# Side-chain changes in a nanobody against a DUF4286 domain-containing protein

The target was a DUF4286 domain-containing protein from Capnocytophaga.

Target sequence: MYIYNLTSVVSIEVQKQWLDWLKNEYALSIKNKGQIDEIRVFKILNLEKEHTYAIHHQTSSPQNLMSFIQEDIPKIQAECFRKFSDKVLMFGTELKEIEL

Starting nanobody, numbered sequentially along the chain: QVQLQESGGGLVQAGGSLRLSCAASGYPVSRLYTAWYRQAPGKEREFVAAIRWNGIPFYADSVKGRFTISRDNAKNTVYLQMNSLKPEDTAVYYCAARLLLGGRLFVYWGQGTQVTVSS

The two are predicted to dock like this:
């Protein structure tokens, strides 16, 4: 199982709009392309100042992961910047599940 | 600690070019979100351009097509190539680097470099 994680640091002044965008537009747009099977969003706990979220994009296909990174991530970064400027900062990490 | 040193500012005629450098030390620039901001006298600091961890650049509308941000990982340096300069580009230009550790964002600023564009 593979995950592309977008860790997103979100300014308080756009947090409501950003969460609304994730719920109403973001998740459907990505899943409709068929490369990503599931999307989960987590808020990172115990931070004093930051409002930081982890967006997990899950797929079982390494090919779909690479296509998502090459084709969708640049578009996501561009749309997020257009809507929120530097008030939302994203950092990406590729993850592979290790079975215990 | 991340430390940033800007260079390359100066006086240039309108239509001219300058290249700003932001030399980083203390952390690989390939792991940073690095951006240029500028501040003209009596104005708020404004975003100019950024280069993200994956190398994708972003620009403010006012500079798109004229400015290019780039990164040289071997020199641990980020550049801002400024072409077709206008008097409105006159400002102090600041380099900023953002580092994400454990969900926390650390921000580091350079001291700034003056860019003056004459008519």

All structures and binding effects described here came from computation, and none was measured.

## 1. F58E

The F58E variant was predicted to keep roughly the affinity of the starting design. The change put an acidic side chain in place of an aromatic ring in CDR2. Neither nanobody could be placed reliably on the target, so no contacts could be compared, and the starting design was retained.

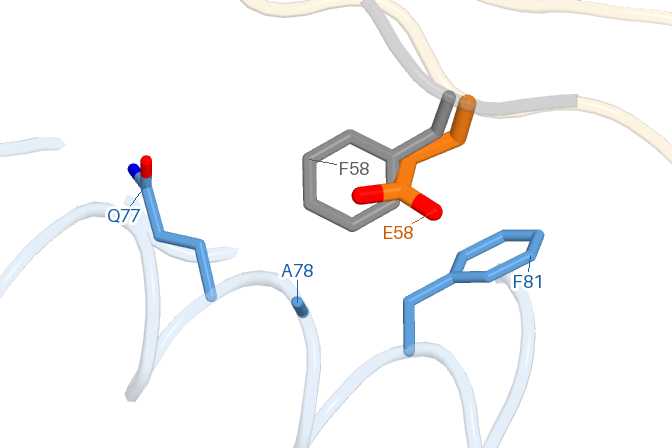
F58E beside target Q77, A78 and F81, with the old side chain in gray, the new one in orange and target residues in blue. Throughout, dashed lines are the polar contacts of just the one model drawn; the text goes by what most predictions agree on, which may be fewer bonds.

## 2. L105R

The L105R variant was expected to bind less avidly than the starting design and was set aside. A hydrophobic CDR3 residue became charged, but with both binding modes uncertain, the contacts offered no explanation.

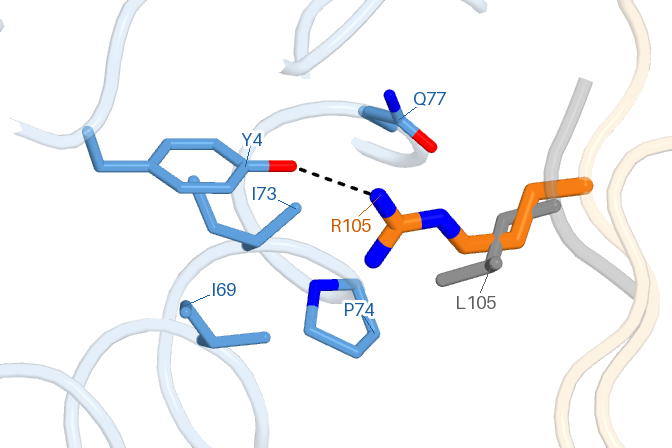
L105R near target Y4, I69, I73, P74 and Q77, with the old binder laid onto the new pose.

## 3. R104L

Given R104L, the model expected diminished binding. This change removed a charge from CDR3, again without yielding a dependable complex to interpret. The starting design remained the best so far.

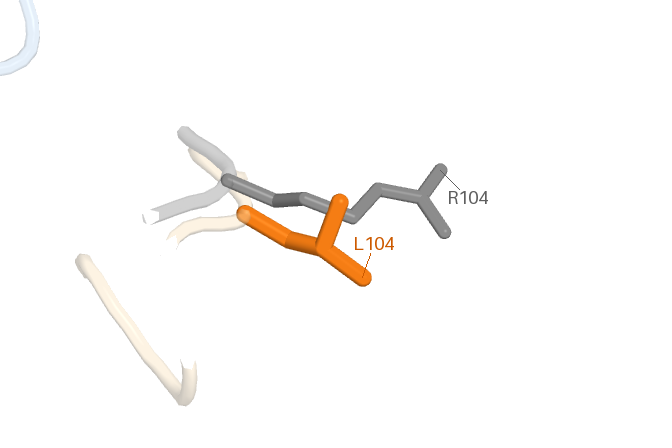
R104L, with the old binder laid onto the new pose and no target residue close enough to draw.

## 4. W53T/I56L

The W53T/I56L variant was predicted to gain affinity and became the best design so far. The nanobody now took up a well-defined position, with T53 against target F91 and L56 against target Q77. Removing the bulky tryptophan or shifting the branch point of residue 56 may have helped CDR2 to fit, but neither change was tested alone.

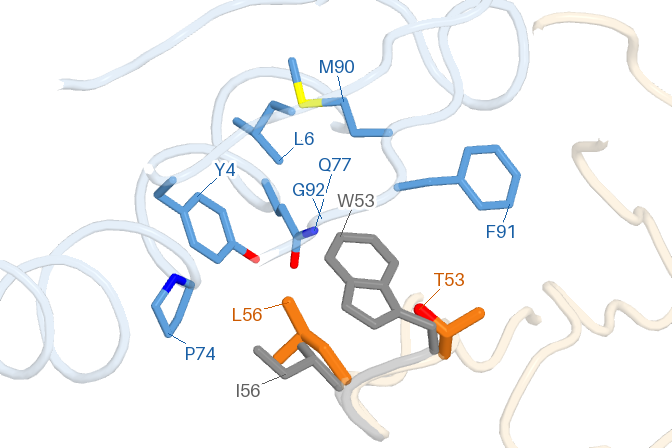
W53T/I56L among target residues including P74, Q77, M90 and F91.

## 5. F58Y/R98M

The F58Y/R98M variant was expected to bind far less avidly than the best design so far. Binder F58 had rested against target Q77, A78 and F81, and R98 in CDR3 against target L89. With a hydroxyl added to the first and the charge taken from the second, the defined binding mode disappeared. The two effects could not be separated, and both changes were discarded.

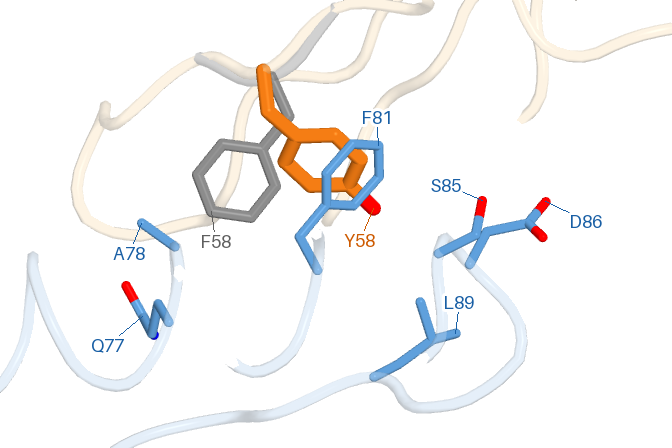
F58Y near target residues including Q77, A78 and F81, with the variant laid onto the earlier design's pose.

## 6. R104W

Given R104W, the model expected greatly diminished binding. Binder R104 had lain against L47 in a target loop, whereas the tryptophan variant had no reliable placement. Since leucine had also fared worse, this position seemed to prefer a flexible, polar side chain to a hydrophobic one. Arginine was kept.

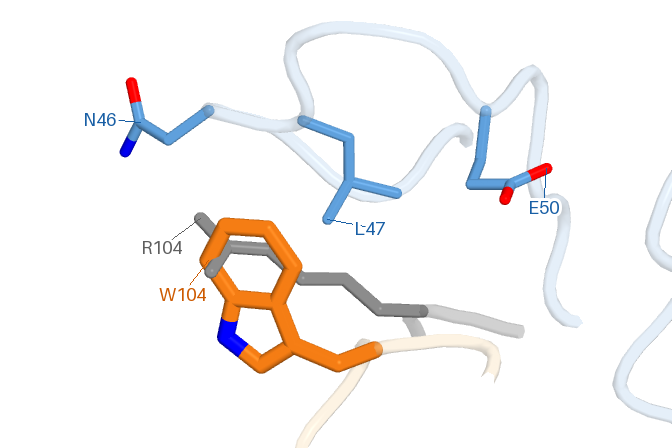
R104W near target N46, L47 and E50, with the variant laid onto the earlier design's pose.

## 7. R98Y

The R98Y variant was predicted to lose much of its affinity and was rejected. Arginine had contacted target L89, but with tyrosine the complex became uncertain. A rigid, neutral ring may have been a poor substitute for a slender, charged chain near the acidic target residue D86.

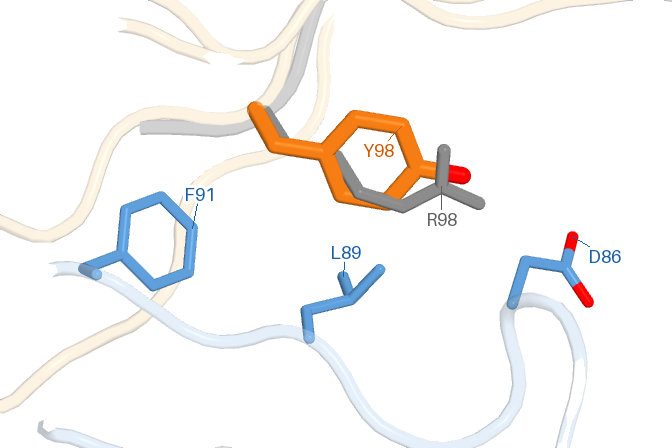
R98Y near target D86, L89 and F91, with the variant superposed on the earlier design's pose.

## 8. R98F

The R98F variant was expected to bind far less avidly than the best design so far, and R98 stayed. The arrangement that had held arginine against target L89 again gave way to an uncertain one. Tyrosine's hydroxyl was therefore unlikely to have caused the previous loss, which pointed to the ring or the missing charge.

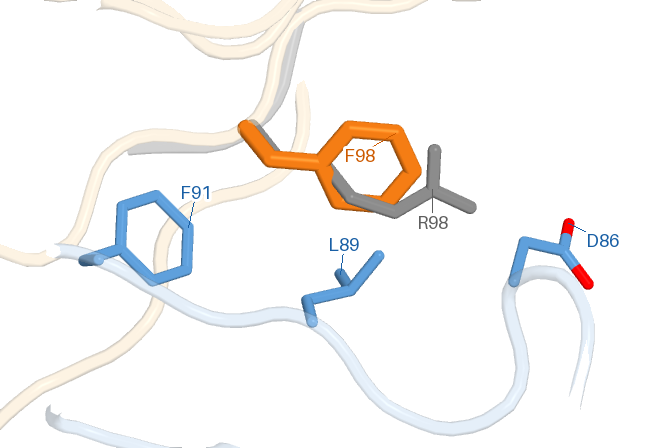
R98F near target D86, L89 and F91, with the variant superposed on the earlier design's pose.

## 9. R52Y

Given R52Y, the model expected greatly improved binding, and the change was carried forward. In CDR2, R52 had only grazed target Q77, F81, L89 and M90. Tyrosine settled against M90 and formed a hydrogen bond to its backbone, although binder L105 lost contact with target L89. A ring tipped with a hydroxyl probably suited this strand because it offered both nonpolar surface and a partner for the main chain.

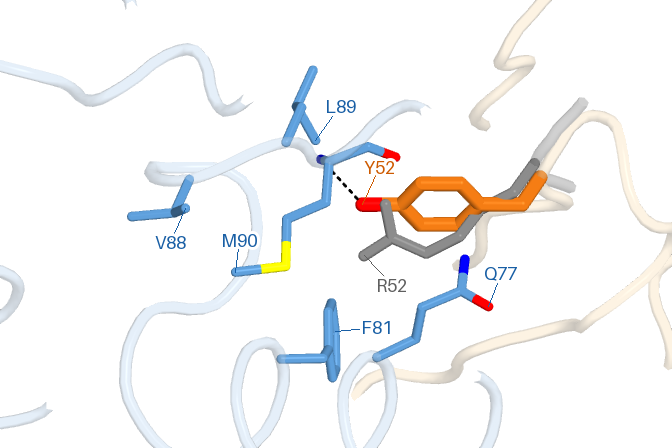
R52Y with target Q77, F81, V88, L89 and M90.

## 10. F58N

The F58N variant was predicted to keep about the affinity of the best design so far and was not adopted. Asparagine still touched target F81 but no longer reached Q77 or A78. Binder Y52 gave up its packing and hydrogen bond at target M90 and met Q77 instead, while binder T53 gained contact with target F91. These shifts may have offset one another, and the ring at position 58 appeared dispensable.

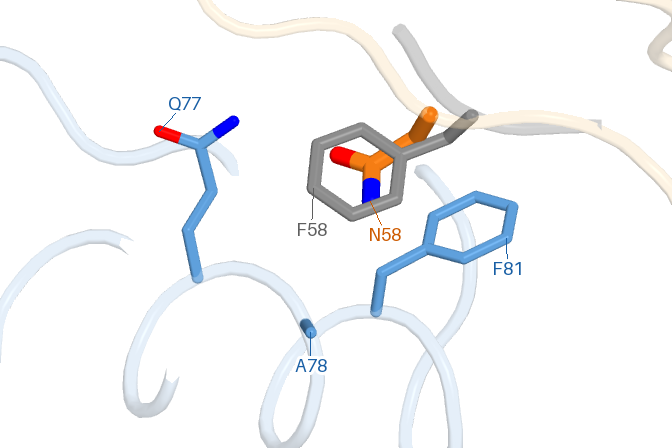
F58N with target Q77, A78 and F81.

## 11. R98K

The R98K variant was expected to bind more avidly and became the best design so far. Lysine preserved the contact with target L89 but lacked the salt bridge that arginine had made with target D86. Binder L105 also regained its contact with L89. The smaller charged group may have let CDR3 sit more snugly, and the salt bridge itself seemed unnecessary.

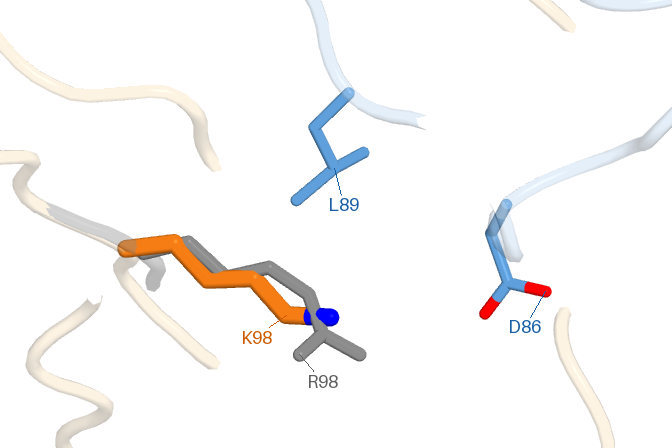
R98K with target D86 and L89.

## 12. K98R/G103N

Given K98R/G103N, the model expected diminished binding, and neither change was kept. The restored arginine formed a salt bridge with target E50 and lay against L89 and F91. However, the backbone of binder G103 had been hydrogen-bonded to target T52, and N103 made no lasting contact. Binder R104 also lost contact with target E50, while L105 lost both its backbone hydrogen bond to E50 and its packing against L89.

Glycine may have allowed a loop shape that asparagine disfavored. Arginine had already ranked below lysine at position 98, though, so the decline could not be assigned to G103N alone.

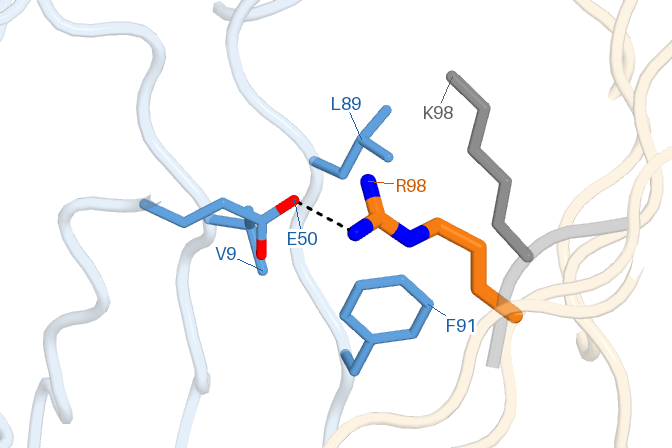
K98R with target V9, E50, L89 and F91.

## 13. F58L

The F58L variant was predicted to gain affinity and was carried forward. Of phenylalanine's target partners, Q77, A78 and F81, leucine retained only F81. Elsewhere, binder Y52, L56 and L100 gained contacts with target Q77, A78 and V9, respectively. A smaller residue may have let its neighbors approach, and the neutral result with asparagine suggested that it also helped to remain hydrophobic.

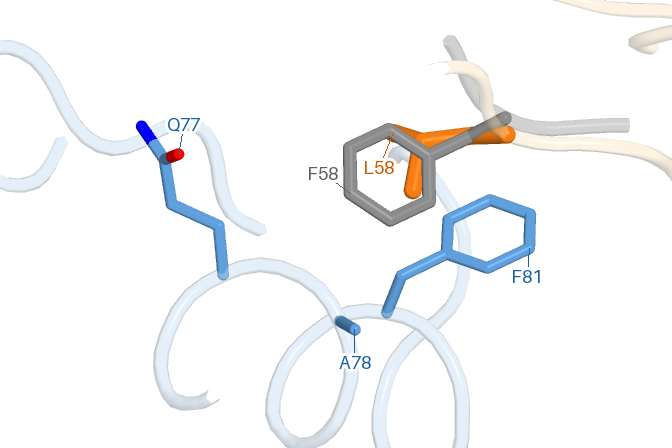
F58L with target Q77, A78 and F81.

## 14. Y33R

The Y33R variant was expected to bind far less avidly than the best design so far and was discarded. In CDR1, Y33 had covered target L89 and F91. Arginine kept only L89 of these, and binder L56 lost contact with target A78. Both R33 and binder K98 formed salt bridges with target D86, but these apparently could not make up for an aromatic ring on a hydrophobic surface.

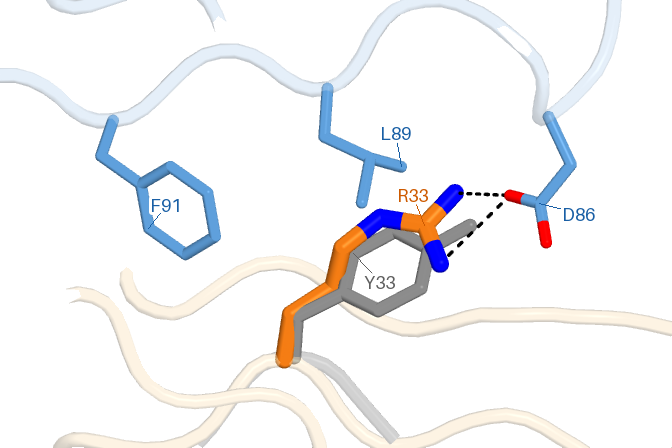
Y33R with target D86, L89 and F91.

## 15. Y52I

Given Y52I, the model expected diminished binding, so tyrosine stayed. Isoleucine still met target Q77, but its side chain could not hydrogen-bond to the M90 backbone. Binder L56 lost contact with target A78, while framework Y37 came to rest against target D86. The missing hydrogen bond probably contributed, although F58N had shed the same bond at little cost, so the shape of the ring may also have mattered.

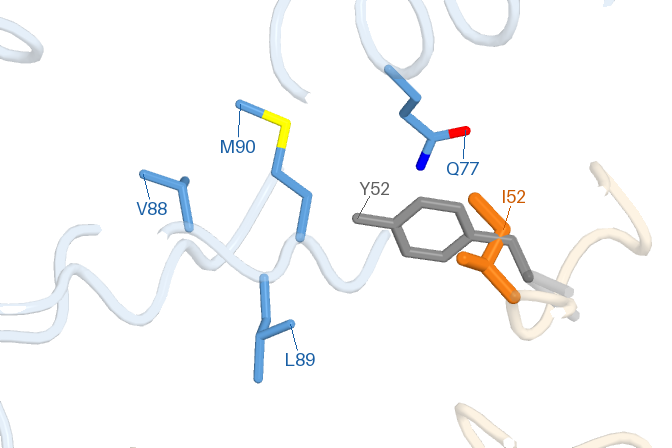
Y52I with target Q77, V88, L89 and M90.

## 16. G102A

The G102A variant was predicted to keep roughly the affinity of the best design so far and was not adopted. At this CDR3 position, glycine and alanine both merely brushed target L47, so the added methyl group seemed to have little to engage or disturb.

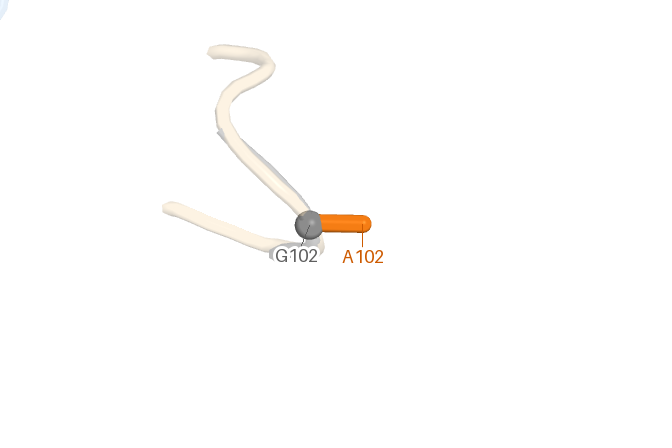
G102A, with no target residue close enough to draw.

## The best design and the target's preferences

The best design overall was variant 13, which carried R52Y/W53T/I56L/F58L/R98K. It was predicted to bind far better than the starting design, and its interface was modelled with confidence.

Final sequence: QVQLQESGGGLVQAGGSLRLSCAASGYPVSRLYTAWYRQAPGKEREFVAAIYTNGLPLYADSVKGRFTISRDNAKNTVYLQMNSLKPEDTAVYYCAAKLLLGGRLFVYWGQGTQVTVSS

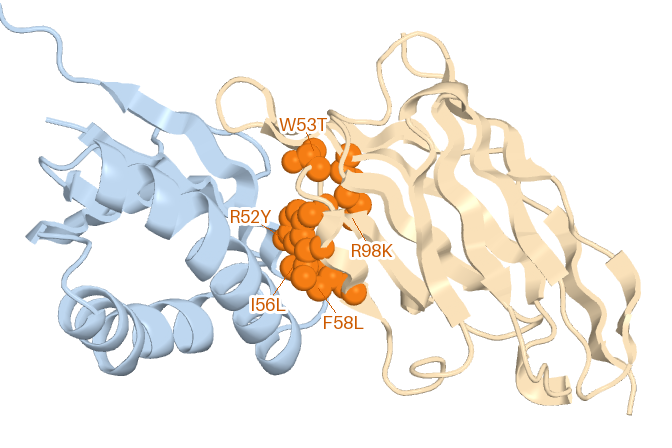
The whole final complex, with the target in pale blue, the binder in pale orange and side chains that differ from the start as orange spheres.

The predictions favored a binder that covered the target's strand residues T7, V9, L89 and F91 with aromatic and aliphatic side chains, supplied by Y33, L100, L105 and the stem of K98. Tyrosine was preferred at binder position 52, where it reached both target Q77 and the M90 backbone. Along the target helix, binder L56 met P74, Q77 and A78, N54 formed a hydrogen bond with Q77, and a compact, hydrophobic L58 met F81. T53 and L56 were supported only as a pair.

In CDR3, the backbones of G103 and L105 formed hydrogen bonds with target T52 and E50, respectively, and R104 lay against target L47 and E50. The framework also took part, though it was not varied: Y37 hydrogen-bonded to target D86, and F47 touched F81 and D86.

The predictions favored long, flexible, positively charged side chains at binder positions 98 and 104, with lysine preferred at 98. They argued against aromatic rings at 98, leucine or tryptophan at 104, arginine at 33, 52 or 105, and giving up hydrophobic packing or backbone hydrogen bonds in exchange for salt bridges.